Mutating a minibinder against an LprI-like protein

The target was a lysozyme inhibitor LprI-like N-terminal domain-containing protein from Alphaproteobacteria, possibly represented here by a single domain. The site considered was a mostly helical surface where hydrophobic and aromatic side chains lay among polar and charged ones.

Target sequence: MTRPTAACVLIAVMAAPMALSQDLNCENPTTQVEMTGCAAKQYEAADVDLNLAYGLARDMAARLDESLAEGQTASVILLRDAQRAWIDYRDQACSVESTLARGGSMQSQLFYICLERLTRQRTEDLRLFGEVN

Starting minibinder, 92 residues: MKRYDELSEEDKEEVERLLNEEILGLSGGLSVYVYLIFLNADNPIDFVEELKRIREEDLSDKEKIERLREFFKDDPDMLERLDELEDSRFNY

Predicted starting complex, target first:
């Protein structure tokens, strides 16, 4: 395993004892830091919704598995494997999309906007599955 | 040593450029906390260098979080944020 040799100044700085408050203005962001941080928080909210929708979908899959025949693959296993594959796809697809802004200050913002978009799309698909009557 | 918001505009631009390259290799969940940690870190350049070392080691997300805990061992607010990440994002 080869590691590059780099001159790295390790400066141990004690964090200030006061509470560190980061108030991002997400109602009217005006700096790139605010825009990127707010996009990250919006993705975080979408991820929370995804996890809830996944739980509903898993409950439906478990109900379908109550009638699972010998030799059949469980719906909960298929769902879990699909979700893992989708997460990998999402993260890689959005990394590619963010390179449209590579070298610029908007690159991470574009990444988080993409993550939110794809996560909300998957959430709707999971909700549709979980709500089948 | 300066937090990101205390840097000159030139230094902000450079350190943000460096961070952007390190985010490319992260999962969506970890990347959120990395960015928020970056904004609060007392020395964002040192933090980005630690991210670079972590990326070069091909670690799992859980292993990356443990490396970040060691990096922030004297920062209890940051350790609490890392606890929130682990609790909420690795349930698949």
């Amino acid at each position: 395993m080869t590691r590059p040799t780099a001159a790295c100044v390790l400066i141990a700085v004690m964090a200030a004892p006061m509470a560190l408050s980061q108030d991002l203005n997400c109602e009217n962001p005006t700096t790139q830091v605010e825009m990127t941080g707010c996009a990250a928080k919006q993705y975080e909210a979408a991820d929370v919704d995804l996890n809830l929708a996944y739980g509903l979908a898993r409950d439906m899959a478990a109900r379908l598995d109550e009638s699972l025949a010998e030799g059949q693959t469980a719906s909960v296993i298929l769902l879990r494997d699909a979700q893992r594959a989708w997460i990998d796809y999402r993260d890689q697809a959005c990394s590619v999309e963010s390179t449209l802004a590579r070298g610029g200050s908007m690159q991470s913002q574009l990444f988080y906007i993409c993550l939110e978009r794809l996560t909300r799309q998957r959430t709707e698909d999971l909700r549709l599955f979980g709500e089948v009557n | 040593m300066k937090r990101y918001d205390e840097l000159s505009e030139e230094d902000k631009e450079e350190v943000e450029r460096l961070l952007n390259e390190e985010i490319l290799g992260l999962s969506g969940g970890l990347s959120v906390y990395v960015y928020l940690i970056f904004l609060n870190a007392d020395n964002p350049i040192d933090f980005v260098e630690e991210l670079k070392r972590i990326r070069e080691e091909d670690l799992s997300d859980k292993e990356k979080i443990e490396r970040l805990r060691e990096f922030f061992k004297d920062d209890p607010d940051m350790l609490e944020r890392l606890d929130e990440l682990e609790d909420s994002r690795f349930n698949y």

All structures and all changes in binding came from computation, not from experiment. Each variant was made from the best design so far and compared with it, and its mutations were carried forward only if it improved on that design.

1. N40R replaced an asparagine in the binder's second helix with a longer, positively charged arginine. The starting design had no reliably modelled position on the target, so Asn40 had no known partners. The variant was neither a better nor a poorer predicted binder. Its placement was just as uncertain, and the mutation was not kept.

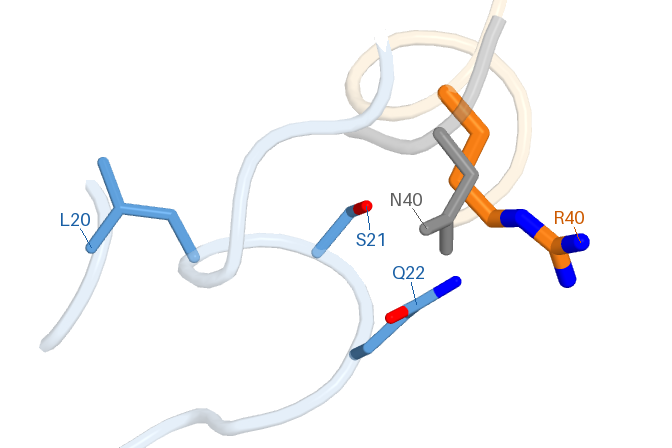
N40R is shown near target Leu20, Ser21 and Gln22, with the old side chain gray, the new one orange and target residues blue. Each close-up shows one of several predicted models, with close polar atoms joined by dashes; the description keeps to bonds found in a majority of the models.

2. D46E lengthened an acidic side chain in the binder's third helix by one carbon. No contacts could be assigned to Asp46. Predicted binding stayed about the same. The variant still lacked a convincing fit, and the starting design remained the best so far.

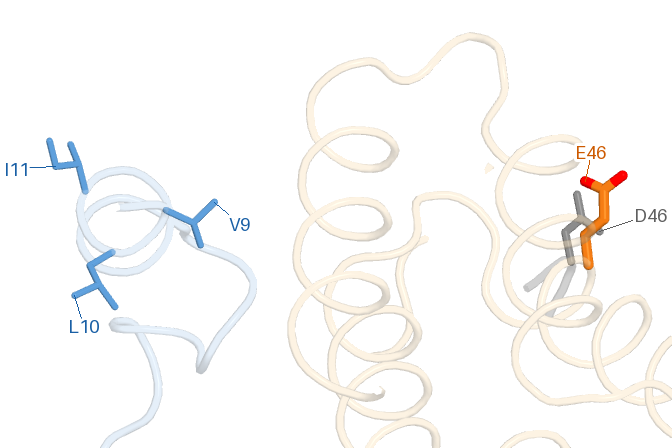
D46E is shown with target Val9, Leu10 and Ile11.

3. L26H put a more polar histidine in the loop between the binder's first two helices, where the partners of Leu26 were unknown. The result was a poorer predicted binder, and it was dropped. With neither complex dependably modelled, contacts could not explain the decline.

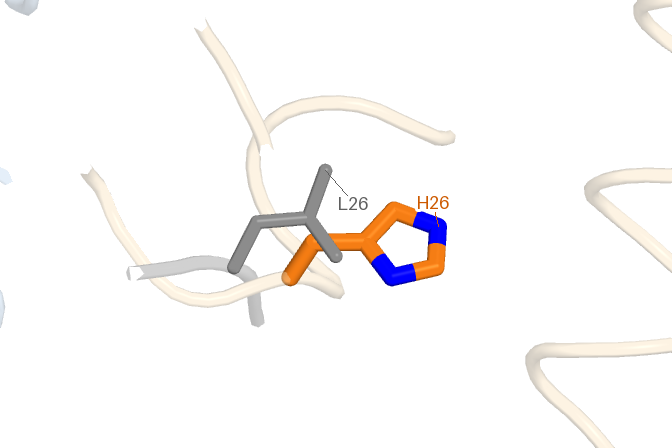
L26H is shown with no target residue close enough to draw.

4. L39Y exchanged a leucine in the binder's second helix, also without established contacts, for a bulkier tyrosine. This made a poorer predicted binder. The ring may have been hard to accommodate, but there was no trustworthy placement to confirm that, and Leu39 stayed.

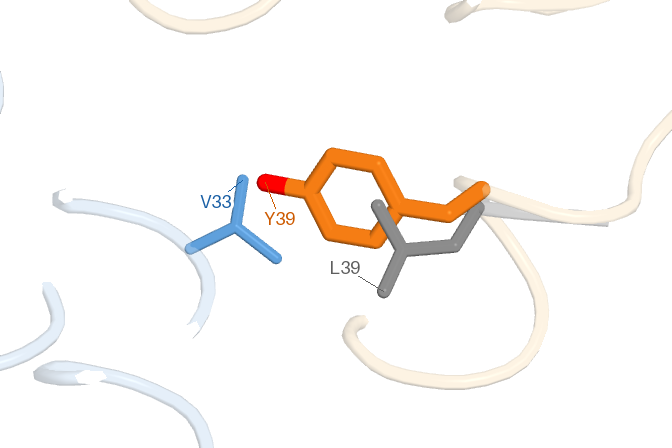
L39Y is shown near target Val33, with the old binder laid onto the new pose.

5. D42G removed the side chain of a binder loop aspartate whose position relative to the target was unresolved. The variant was a poorer predicted binder and was discarded. Its docking remained uncertain. Glycine may have loosened the loop, though that inference rested on general chemistry alone.

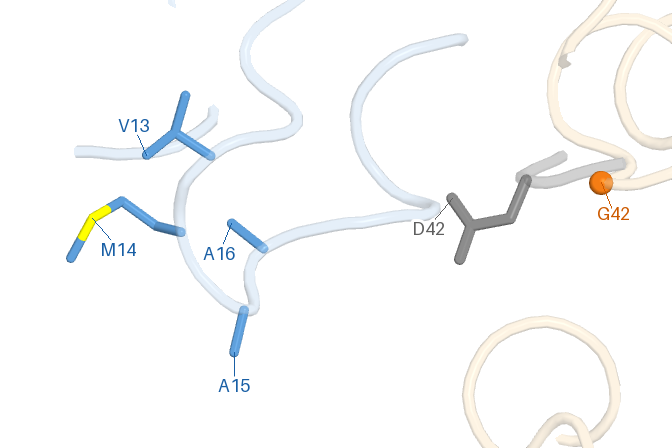
D42G is shown with target Val13, Met14, Ala15 and Ala16.

6. Y92N swapped the binder's last residue, a tyrosine with no assignable partners, for a small amide. As a predicted binder, the variant was on a par with the start. It found no definite position on the target either, and Tyr92 was retained.

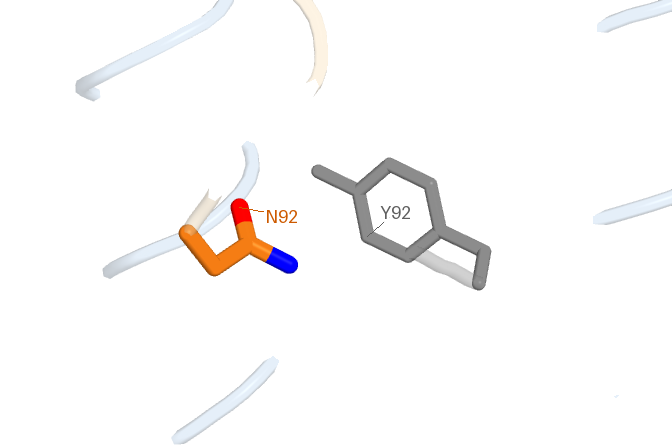
Y92N is shown with the old binder laid onto the new pose and no target residue near enough to draw.

7. E16F replaced a glutamate in the binder's first helix with a hydrophobic phenylalanine. What Glu16 touched could not be determined. The variant was a better predicted binder and became the best design so far. The complex now had a defined arrangement, in which Phe16 rested against target Gln32, Val33 and Ser105. The ring probably provided an anchor by covering Val33 and its neighbours, a role poorly suited to a carboxylate that prefers water.

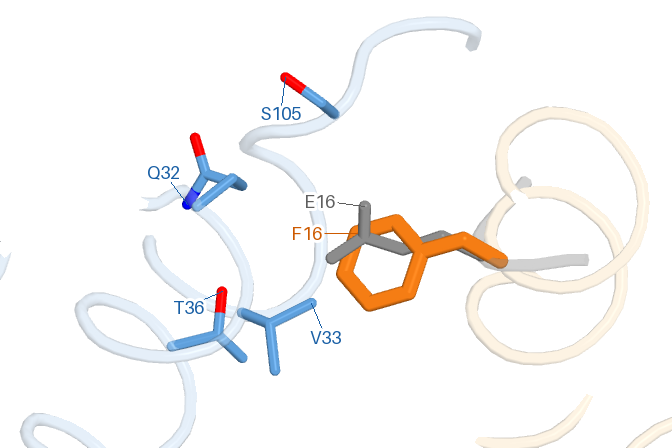
E16F is shown with target Gln32, Val33, Thr36 and Ser105.

8. L39A and N40Q changed adjacent residues in the binder's second helix. Leu39 had grazed target Val33, while Asn40 had hydrogen-bonded to both the backbone and side chain of target Ser21. Together they gave a poorer predicted binder and were left behind. The binder could no longer be placed with confidence. Lost hydrophobic bulk or an amide pushed out of position could have been responsible, but the two effects were not separated.

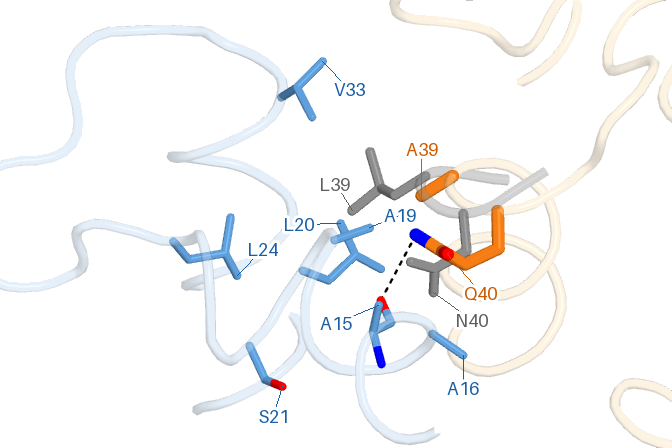
L39A and N40Q are shown with target residues including Leu20, Ser21, Leu24 and Val33.

9. D5N neutralized an aspartate in the binder's opening loop that had made no lasting contact with the target. This variant was a far better predicted binder, and D5N joined E16F in the best design so far. Asn5 itself only brushed target Gln22, but the whole binder shifted. Binder Leu24 now lay against target Gln107, binder Ser31 hydrogen-bonded to target Tyr112, and binder Leu36 met target Ala40. Packing was lost between binder Ile23 and target Phe111, and between binder Leu24 and target Ser95. The gain probably came from this reseating, although the contacts did not reveal why removing the charge caused it.

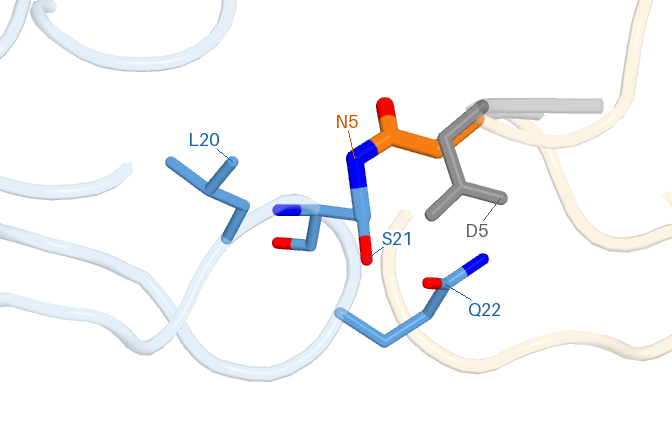
D5N is shown with target Leu20, Ser21 and Gln22, with the old binder laid onto the new pose.

10. Y35F removed the hydroxyl from a tyrosine in the binder's second helix. Tyr35 had hydrogen-bonded to the backbone of target Val33 and nestled against target Thr36, Gly37 and Tyr112. Predicted binding was essentially unchanged, so the tyrosine stayed. Phe35 lost the hydrogen bond but kept the packing, suggesting that the ring mattered more than the hydroxyl.

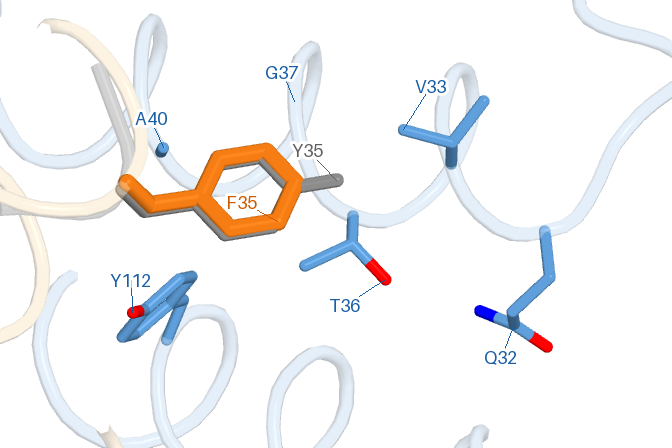
Y35F is shown with target residues including Val33, Thr36, Gly37 and Tyr112.

11. L26R and G28D introduced charges around the start of the binder's second helix. Leu26, in the preceding loop, had no persistent partner, whereas the backbone of Gly28 had hydrogen-bonded to target Asp91. A far poorer predicted binder resulted, and neither mutation was kept. The model no longer settled on a credible complex. An aspartate at position 28 could have crowded this close approach and repelled target Asp91, though the arginine may also have contributed.

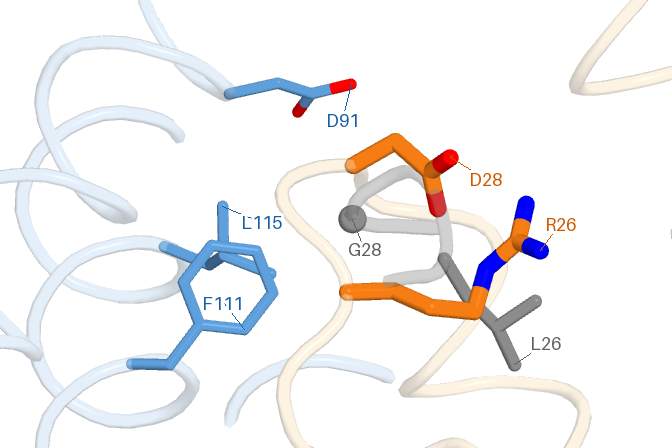
L26R and G28D are shown with target Asp91, Phe111 and Leu115.

12. Y33R in the binder's second helix was paired with D77E in its fifth. Tyr33 had lightly touched target Glu44 and Asp47, and Asp77 had no consistent contact. The pair produced a better predicted binder, and both were carried into the best design so far. Neither new side chain engaged the target steadily, but binder Leu24 gained packing against target Ser108, and binder Tyr92 gained a hydrogen bond to target Gln83. Arginine may have suited the nearby acidic surface, but neither mutation could be credited alone.

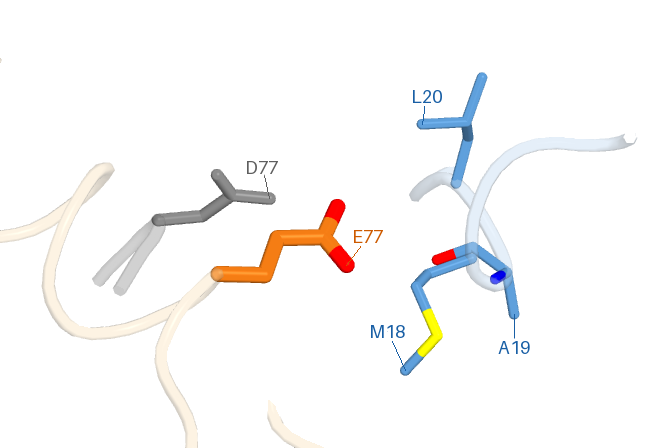
D77E is shown with target Met18, Ala19 and Leu20.

13. Y35F was tried again, now alongside binder Arg33 and Glu77. Tyr35 still had its hydrogen bond to the backbone of target Val33 and its packing against Thr36, Gly37 and Tyr112. The variant was an equivalent predicted binder and was not adopted. Phe35 lay against all of those residues, and binder Phe16 picked up contact with target Ser105. The hydroxyl again looked dispensable, perhaps because its bond only repaid the cost of leaving water.

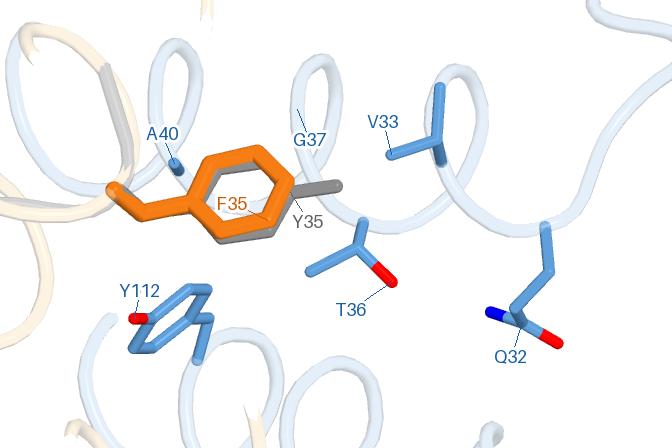
Y35F is shown with target Gln32, Val33, Thr36, Gly37, Ala40 and Tyr112.

14. I23L and L26I altered side-chain branching in the binder's first helix and the following loop. Ile23 had sat against target Ser108, and Leu26 had skimmed target Phe111. The variant proved a poorer predicted binder and was set aside. Leu23 made only glancing contact with target Ser108 and Tyr112, and Ile26 had no stable partner. Binder Asn20 and Leu24 lost their contacts with target Ser108, and binder Gly28 lost its bond to target Asp91. A new salt bridge from binder Arg89 to Asp91 apparently did not compensate. Shape seemed to matter here, since size and hydrophobicity had hardly changed.

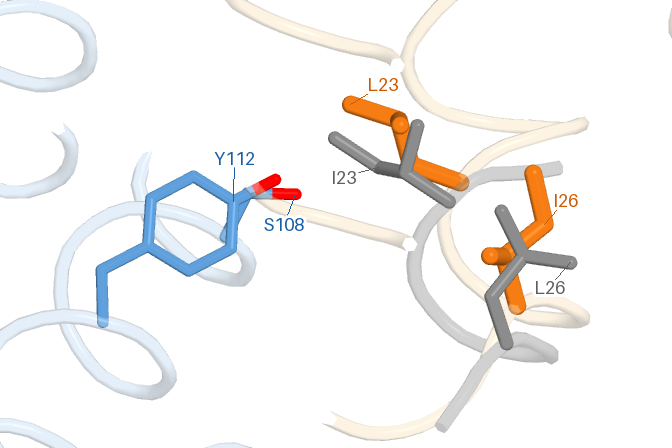
I23L and L26I are shown with target Ser108 and Tyr112.

15. E86M placed an uncharged methionine in a loop near the binder's end, where Glu86 had just reached target Asp47. Predicted binding held roughly level, and Glu86 remained. Met86 had no regular contact, while binder Arg33 formed a salt bridge with target Asp47. Any benefit from separating the acids or adding that bridge was apparently small or offset.

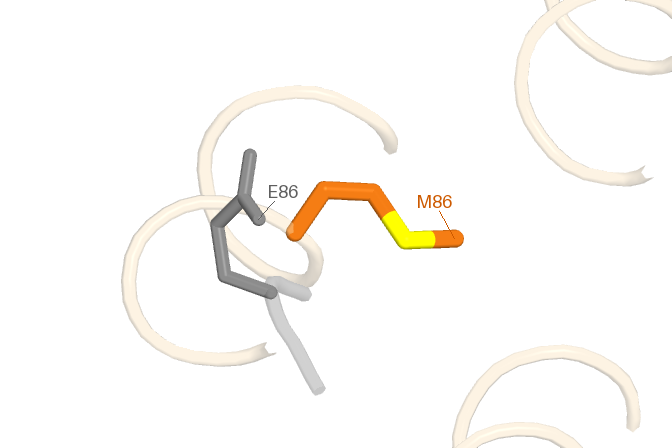
E86M is shown with no target residue within drawing distance.

16. N91S shortened the binder's penultimate residue, a loop asparagine in marginal contact with target Asn51. This gave a comparable predicted binder, which was not taken forward. Ser91 faintly touched target Tyr54 instead, so one peripheral contact seemed to have replaced another.

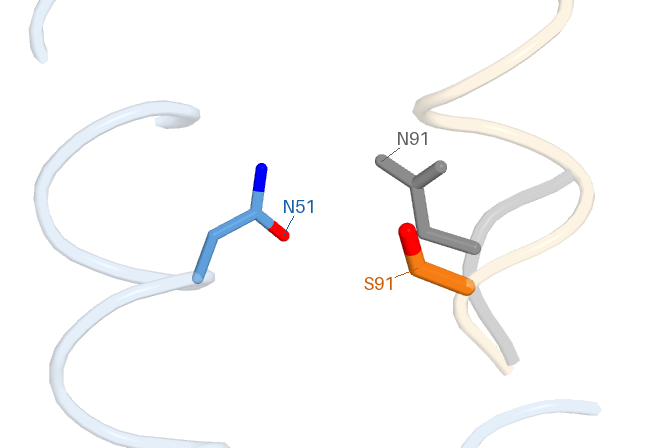
N91S is shown with target Asn51.

17. N20Q and I23R put longer side chains on the binder's first helix. Asn20 had hydrogen-bonded to target Ser108, and Ile23 had packed against the same serine. The variant was a far poorer predicted binder and was rejected. Gln20 bonded to the backbone of Ser108, while Arg23 bonded to target Ser95 and lay against target Phe111. Binder Phe16 gained contact with target Ser105, but binder Leu24 lost target Gln107 and Ser108, and binder Ser31 lost a hydrogen bond to target Tyr112. One or both longer side chains probably made new contacts at the expense of a more valuable close fit.

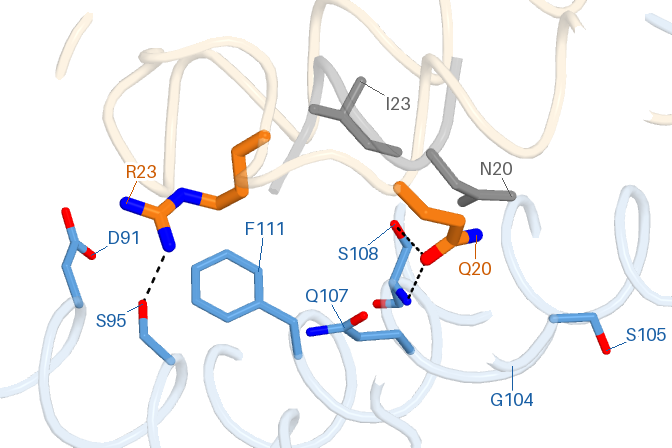
N20Q and I23R are shown with target residues including Ser95, Gln107, Ser108 and Phe111.

The best design overall was variant 12, carrying D5N, E16F, Y33R and D77E. It was a far better predicted binder than the start and had a confidently modelled interface.

Final sequence: MKRYNELSEEDKEEVFRLLNEEILGLSGGLSVRVYLIFLNADNPIDFVEELKRIREEDLSDKEKIERLREFFKDDPEMLERLDELEDSRFNY

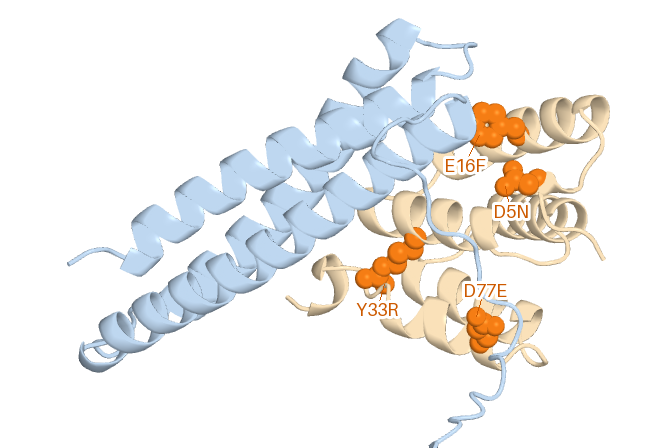
The final complex is shown with the target pale blue, the binder pale orange and the side chains that differ from the start as orange spheres.

The predictions favored an interface built largely on the binder's first two helices. On the first, they favored an aromatic Phe16 over target Gln32 and Val33, a short amide at Asn20 bonding to target Ser108, and aliphatic Ile23 and Leu24 around that serine. On the second, Gly28 offered its backbone to target Asp91, and the small, polar Ser31 bonded to target Tyr112. Hydrophobic Val32 and Leu36 covered the area around target Ala40, and Leu39 met target Leu24. Either tyrosine or phenylalanine served at binder position 35, against target Thr36, Gly37 and Tyr112.

Other modelled contacts extended this core, though their individual worth was not established. Binder Tyr4 lay on target Val33, binder Arg81 and Ser88 bonded to target Ser21 and Asp47 respectively, and binder Arg89 paired with target Asp88. Binder Tyr92 fitted among target Asn51, Tyr54, Gln83, Arg84 and Ile87.

At the binder's margins, the predictions favored neutral asparagine over aspartate at position 5, and Arg33 together with Glu77. The changes they argued against on this interface were all tested in pairs: longer side chains at 20 and 23, altered branching at 23 and 26, charges at 26 and 28, and alanine at 39 with glutamine at 40. Above all, they disfavored disturbing the close fit around target Asp91, Ser108 and Tyr112, even in exchange for new contacts.